The starting design was a 65-residue, three-helix minibinder set against the strands and loops of a single-stranded DNA-binding protein from Thermodesulfobacteriota. Every structure and outcome described here was computed, and nothing was measured.

Target sequence: MSVNKVILVGRLGADPEIRYTLEGKPVATMRIATNEVINRGGTKETLTEWHRVVAFGRLAEICGEYLKVGTQVYLEGRLRTRKFEDKEGRERYITEVVAINLKILDRRENSNKASEFENREGKSKPAKEEPIDLSEDFSNFEEDDLPF

Starting binder sequence: GYISNREFDRLYAKALRLVREEGKYKEAIALLEEILERIDERDYFQYPYNMIYAQDLLKIARERQ

The predicted pose of the binder on its target:
Amino acid sequence: MSVNKVILVGRLGADPEIRYTLEGKPVATMRIATNEVINRGGTKETLTEWHRVVAFGRLAEICGEYLKVGTQVYLEGRLRTRKFEDKEGRERYITEVVAINLKILDRRENSNKASEFENREGKSKPAKEEPIDLSEDFSNFEEDDLPF
Amino acid sequence: GYISNREFDRLYAKALRLVREEGKYKEAIALLEEILERIDERDYFQYPYNMIYAQDLLKIARERQ
């Protein structure tokens, strides 16, 4: 018996990308940053690690509907390594976190602040009443549902 | 010619329909080979799943041909 468990709290670096399997099941892929503050010679430094996160099925739909660049999430998942050949025939490896549970920690805010006009008028505060909880019970997720 | 991620989405969805719903494996193979040729190797880090998705579907289409 072994353990394969990953727990992350981090922020999305881009909106999720949604694709579909041959069976029509959605797949969401995400880049999630985690930061670690270390003390190096009396100076605090931030180390950023980028994680590739994949979600399937209903969780993927939820990710696509609710997550966007900058969203902070708590997630639980497991490591999986994928292999492909590049055009030169070399094997390439990608390690990913397959998400099982996910919780949004941020409140939704007006995302139109990317526009200069919206930035001048968009002084609305994020809603802080409660985090959106997307932690549905995915413990019944079947591993044979993974498309790849 | 390089392929954008949006164009990849559209063409991959078409290839899925050809394989899953229509059984047109030769057409799917031709489309997927075009897609794989147009993926820029400098984008392997940014869009690595595009290679995986296209290669996996191509393998299935060739097996069913």

Helix 3 supplied most of the interface. Its F45, P48, Y49, M51 and I52 lay across a target surface that included T29, R31, R52, F84 and I94. From helix 1, F8 and D9 met target R19, while L16, V19 and R20 gathered around L22 in a target loop. Binder E37 and I39, at the end of helix 2 and in the following loop, used their backbones to hydrogen-bond with target K87.

## Mutant 1: P48A

P48A, in helix 3, was predicted to bind better than the starting design and became the current lead. Proline had rested against target R52 and I94, whereas alanine sat against F84 and I94. Elsewhere, binder E41 gained a salt bridge to target K87, and binder N5 lost its hydrogen bonds to target E17 and R19. Alanine probably suited the helix while remaining small enough for this hydrophobic patch.

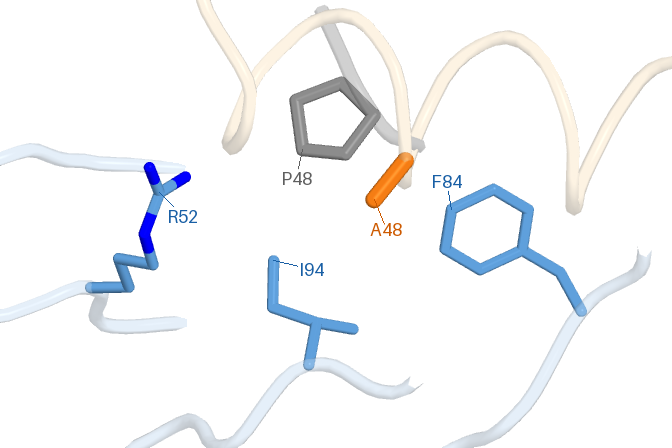
P48A is shown near target R52, F84 and I94, with the old side chain gray, the new one orange and target residues blue. Throughout, dashed lines are the polar contacts of just the one model drawn; some don't hold up in repeat predictions, and the text doesn't count them.

## Mutant 2: A48L

A48L came out far behind the current lead. Alanine had fitted against target F84 and I94, but with leucine the binder could not be placed reliably. Although leucine is also hydrophobic, its bulk may have kept helix 3 from settling onto the target. Alanine was kept.

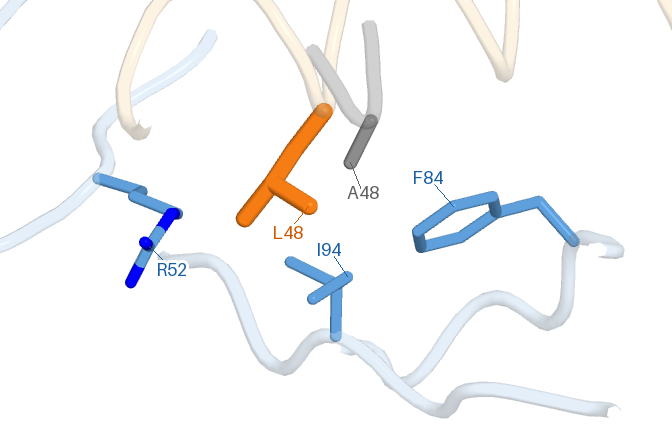
A48L is shown with target R52, F84 and I94.

## Mutant 3: L57Q

L57Q, in helix 3, was far inferior by the score and was dropped. Leucine had only grazed target L22, so its contacts did not explain why the mutant lacked a dependable binding arrangement. A polar glutamine may have disturbed the packing of the binder's own helices.

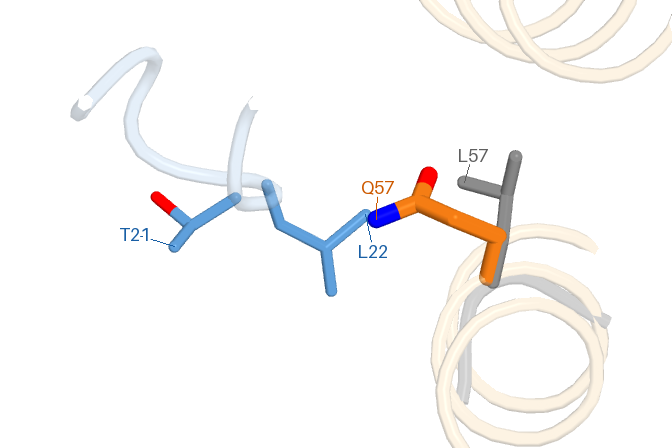
L57Q is laid onto the earlier design's pose beside target T21 and L22.

## Mutant 4: E41W

E41W, in the loop before helix 3, was predicted to bind worse. Glutamate had lain against target K87 and formed a salt bridge with it, while tryptophan found no lasting partner. Losing the charge pair was the likely cost, and glutamate stayed.

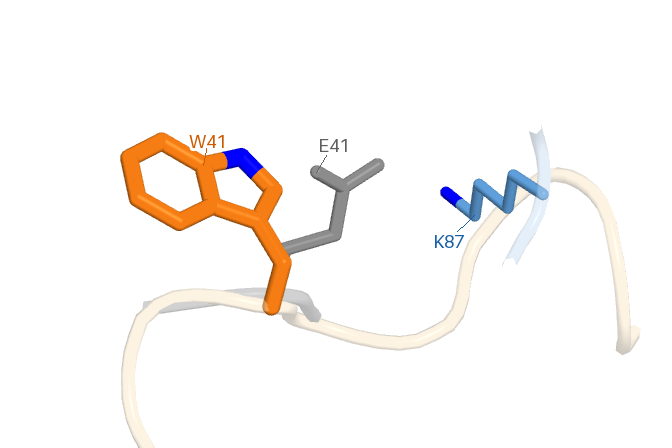
E41W is shown beside target K87.

## Mutant 5: I39Q

I39Q, in the same loop, came out about level with the current lead and was not adopted. The backbone hydrogen bond to target K87 gave way to a glancing contact, and binder E41 lost its salt bridge to that lysine. Binder Y53 gained packing against target R19, which may have offset these losses.

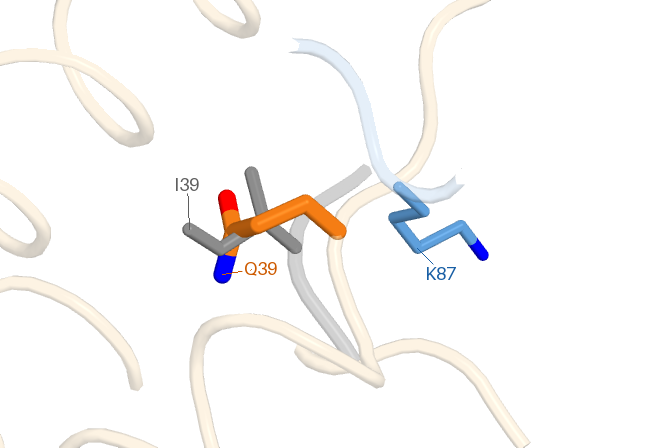
I39Q is shown with target K87.

## Mutant 6: Y53W

Y53W, in helix 3, was superior by the score and was carried forward. In the current lead, tyrosine had packed only against target V27. Tryptophan kept that contact and also reached target R19, Y20 and F148, although binder Y44 lost its packing against target Y93. The larger ring system apparently covered a broad patch of aromatic and aliphatic groups more fully.

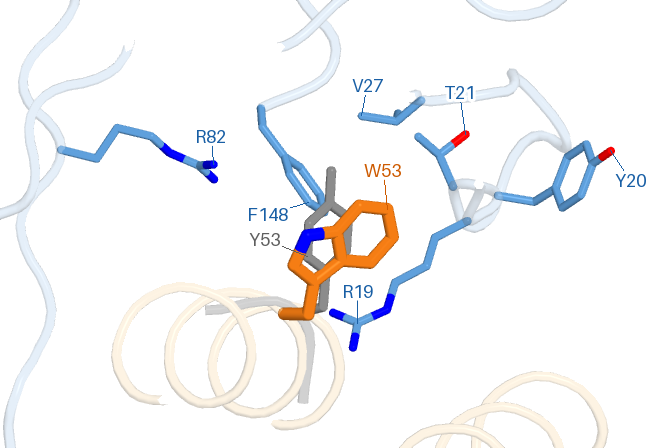
Y53W is shown among target R19, Y20, T21, V27, R82 and F148.

## Mutant 7: N5R

N5R, in helix 1, was predicted to bind about as well as the current lead, so asparagine remained. Asparagine had only brushed target E17 and R19, whereas arginine lay against E17 and formed a salt bridge. Such a pair can add little, perhaps because it requires removing water from the charges and restraining a flexible side chain.

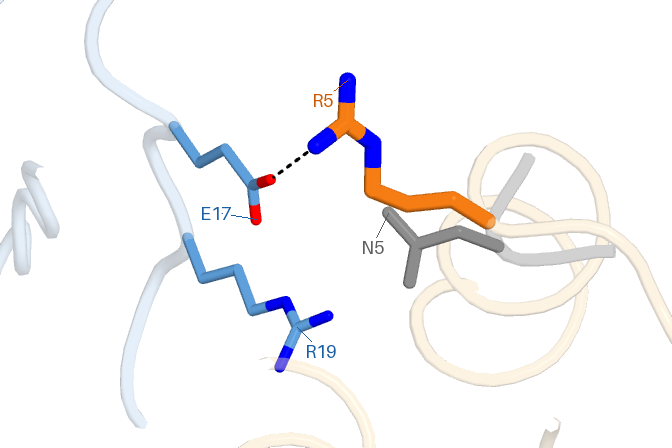
N5R is shown near target E17 and R19.

## Mutant 8: R20Y

R20Y, also in helix 1, came out far behind and was discarded. Arginine had rested against target L22. The mutant was modelled in a different pose, with tyrosine against target R11, V69 and G70 and hydrogen-bonded to the V69 backbone. These new contacts belonged to a displaced binder, suggesting that the original arrangement accommodated the ring poorly.

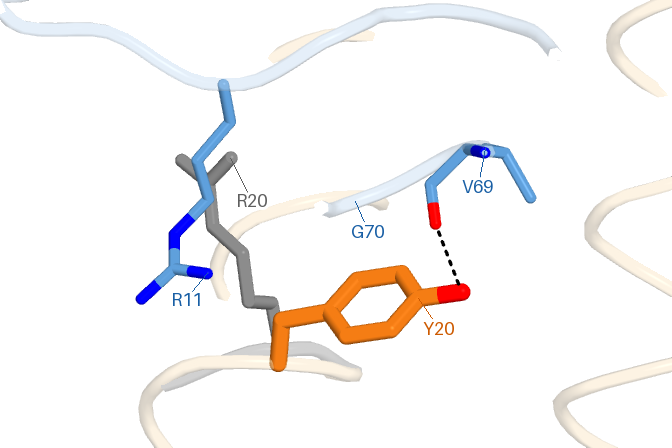
R20Y is shown near target R11, V69 and G70, with the old binder laid onto the new pose.

## Mutant 9: Y49E

Y49E, in helix 3, was predicted to bind far worse and was not kept. Tyrosine had leaned on target T29, but glutamate left the binder without a trustworthy placement. Lost packing and a negative charge near target E17 and E96 were possible causes, though the uncertain structure could confirm neither.

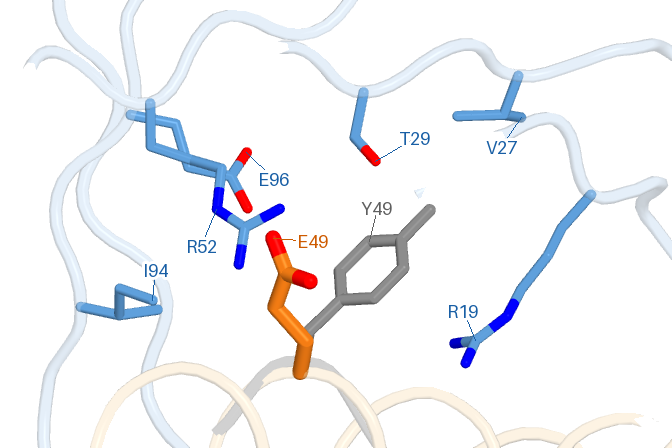
Y49E is laid onto the earlier design's pose among target R19, V27, T29, R52, I94 and E96.

## Mutant 10: N5H, I39D and N50W

Together, N5H, I39D and N50W were far inferior by the score, and none was retained. Binder H5 gained a hydrogen bond to target E17. Binder D39 traded a backbone hydrogen bond to target K87 for a salt bridge, while binder E41 lost its hold on that lysine. In helix 3, W50 only skimmed target R19, to which asparagine had hydrogen-bonded. The lost polar contacts plausibly mattered, but no single change could be blamed.

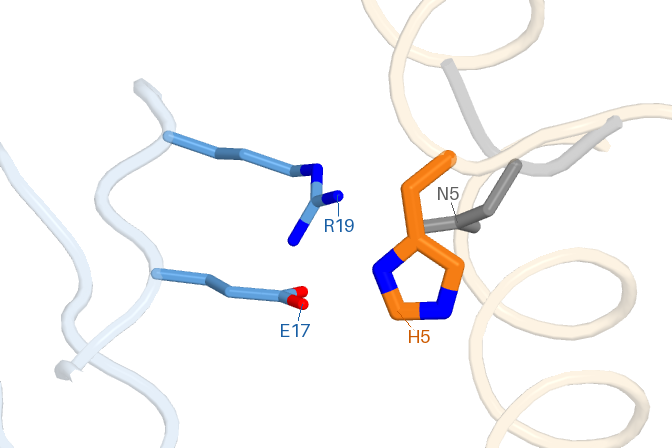
N5H is shown with target E17 and R19.

## Mutant 11: Y47T

Y47T, in helix 3, came out behind the current lead. Tyrosine had lain across target F84, D86 and K87 and hydrogen-bonded to the K87 backbone. Threonine made no stable contact, presumably because it was too short. The salt bridges from binder E41 and D43 to target K87 and R31, respectively, also disappeared. Tyrosine stayed.

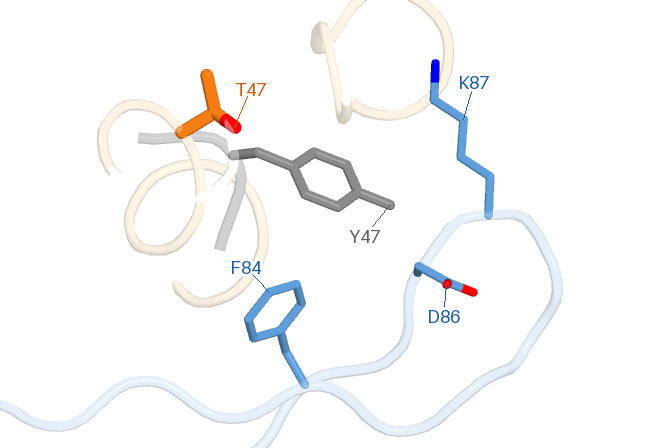
Y47T is shown beside target F84, D86 and K87.

## Mutant 12: F8V, L16V and R20V

The helix 1 changes F8V, L16V and R20V gave a mutant that was predicted to bind far worse and was set aside. Binder F8 had packed against target R19, and binder L16 and R20 against target L22. With the valines, no reliable complex emerged. Valine's short reach and weak preference for helices could both have contributed, but the positions' separate roles were unresolved.

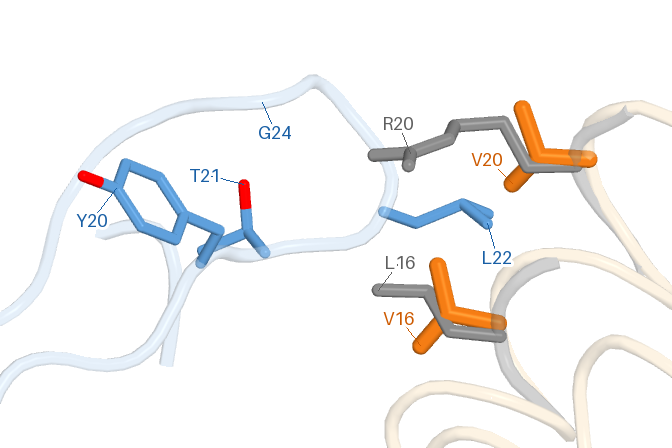
R20V and L16V are laid onto the earlier design's pose near target Y20, T21, L22 and G24.

## Mutant 13: Y44P, Y49T and D56E

Y44P, Y49T and D56E, all in helix 3, together came out far ahead and gave the new current lead. Binder Y44 had contacted target F84 and the Y93 backbone, while proline had no regular partner. Position 49 exchanged packing against target T29 for a hydrogen bond to target R52. Binder D56 had scarcely reached target R82 and F148, but the longer E56 rested against F148. Binder F45 also left target I94, gaining packing against T29 and a backbone hydrogen bond to R52.

Proline is often tolerated at the start of a helix, and a smaller residue at 49 may have let the helix seat differently. The gain could be assigned only to the combination.

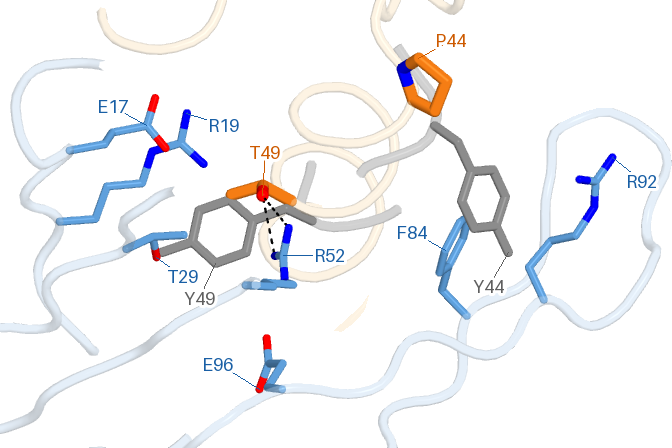
Y49T and Y44P are shown with target E17, R19, T29, R52, F84, R92 and E96.

## Mutant 14: Y2E, N50E and Q55M

Y2E, N50E and Q55M were jointly far inferior by the score and were dropped. Near the binder's N terminus, E2 lost tyrosine's faint contact with target K87. Binder E50 replaced a hydrogen bond to target R19 with a salt bridge, but brought its charge close to target E17. Binder M55 packed against target E85 and D86 without glutamine's hydrogen bond to the E85 backbone. Backbone bonds from binder E37 and I39 to target K87 also vanished, though binder L36 gained one. Repulsion and lost hydrogen bonds may both have contributed.

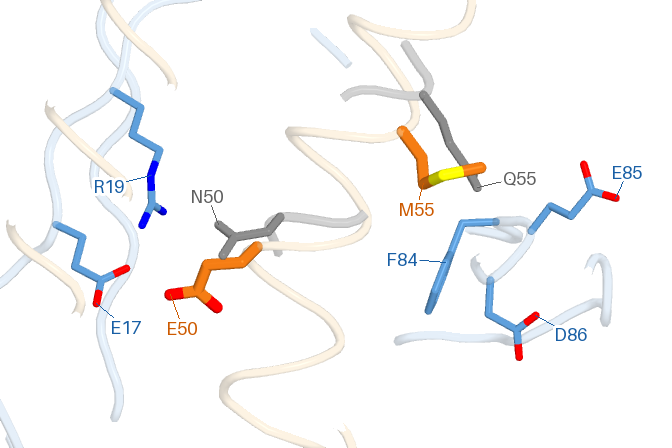
Q55M and N50E are shown with target E17, R19, F84, E85 and D86.

## Mutant 15: T49N

T49N was predicted to bind worse, so threonine remained. Asparagine preserved the hydrogen bond to target R52, packed against it and added a hydrogen bond to target E17, while binder N5 lost its own bond to E17. The contacts did not clearly explain the decline.

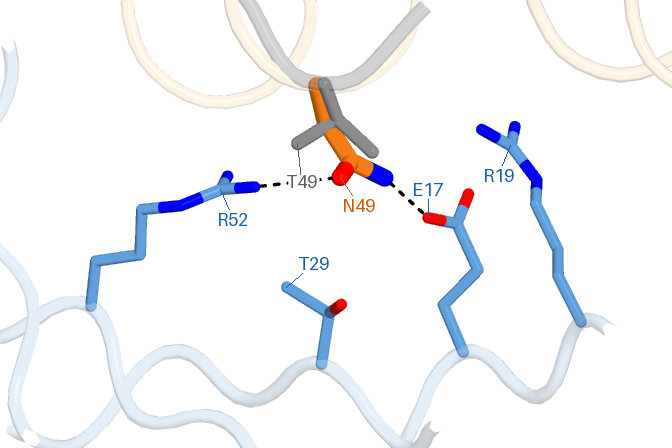
T49N is shown among target E17, R19, T29 and R52.

## Mutant 16: A48P

A48P, which restored the starting residue, came out behind and was not kept. Both side chains lay against target F84 and I94. With proline, however, binder D43 lost its salt bridge to target R31, and binder Y47 lost contact with target D86. Proline lacks a backbone amide hydrogen and may have distorted the helix enough to shift these neighbors, consistent with the earlier preference for alanine.

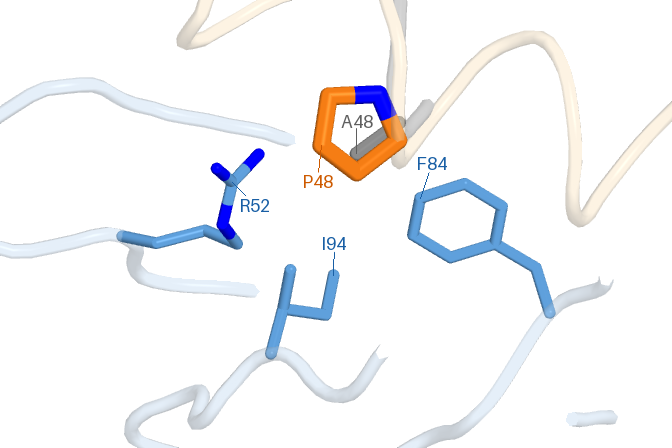
A48P is shown near target R52, F84 and I94.

## Mutant 17: T49D

T49D was inferior by the score, leaving the current lead unchanged. Aspartate turned threonine's hydrogen bond with target R52 into a salt bridge, but also sat near target E17. On this surface of mixed charge, repulsion probably outweighed attraction, a reading that also fitted the earlier glutamate mutant at this position.

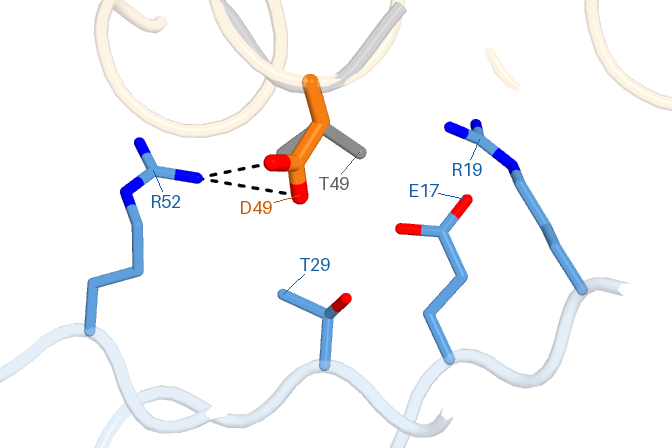
T49D is shown with target E17, R19, T29 and R52.

## Mutant 18: L36I, T49D and I60M

The mutant combining L36I, T49D and I60M was predicted to bind worse and was not adopted. Position 36, in helix 2, still only grazed target K87, and position 60, in helix 3, still packed against target L22. In place of threonine's hydrogen bond, D49 formed salt bridges with target R19 and R52, yet remained near target E17. Since T49D alone had also fallen behind, it was the likeliest cause.

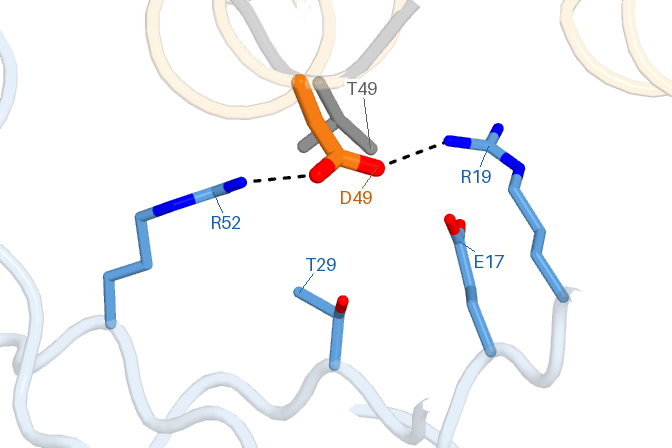
T49D is shown among target E17, R19, T29 and R52.

## Mutant 19: R38G, T49I and E56L

R38G, T49I and E56L together came out far behind and were discarded. Position 38 kept its marginal contact with target K87, though glycine may have loosened helix 2. Binder I49 lacked threonine's hydroxyl and only brushed target R19, T29 and R52. Binder L56 lay against target P147 instead of F148, and binder I52 also lost contact with F148. The separate costs of these changes could not be distinguished.

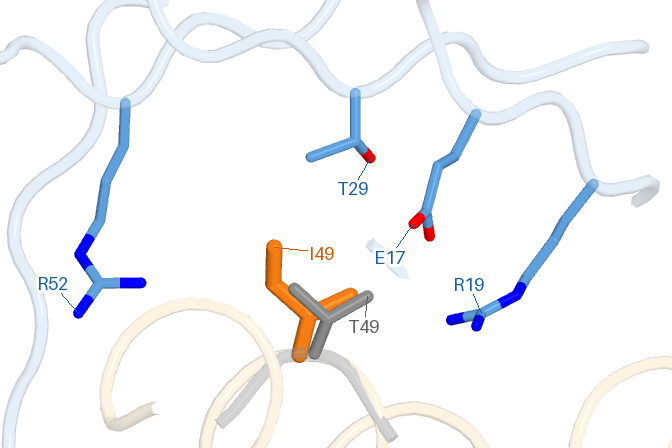
T49I is shown near target E17, R19, T29 and R52.

## The final design

The best design overall was mutant 13, which carried Y44P, P48A, Y49T, Y53W and D56E. It was predicted to bind far better than the starting design, and its interface was modelled with confidence.

Final binder sequence: GYISNREFDRLYAKALRLVREEGKYKEAIALLEEILERIDERDPFQYATNMIWAQELLKIARERQ

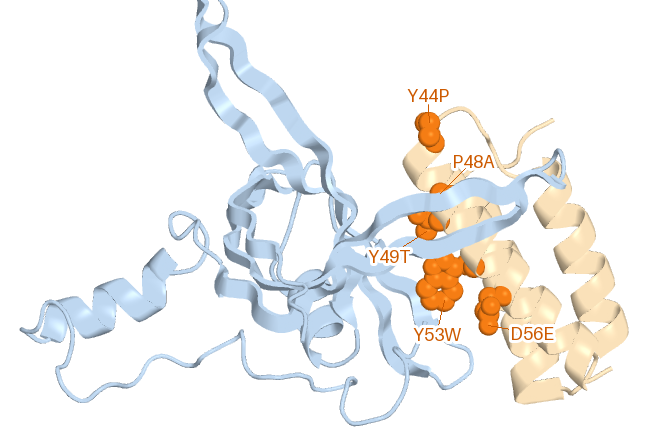
The final complex is shown with the target pale blue, the binder pale orange and the side chains that differ from the start as orange spheres.

The predictions favored an interface carried by helix 3, with side chains sized to their sites: a small alanine at 48 against target F84 and I94, a broad tryptophan at 53 over target R19, Y20, V27 and F148, and a tyrosine at 47 reaching target K87. At 49 they preferred small, neutral threonine, hydrogen-bonded to target R52. Binder P44 and E56 were favored in combination with it, while the support for hydrogen-bonding N50 and Q55 came only from mutants with several changes.

Around this helix, the predictions favored an acidic residue at binder 41 facing target K87, and long helix 1 side chains against target R19 and L22. On the binder, they disfavored leucine or proline at 48, glutamine in place of L57, tyrosine at 20, and an acidic residue at 49, where a salt bridge to a target arginine came with a nearby like charge on target E17.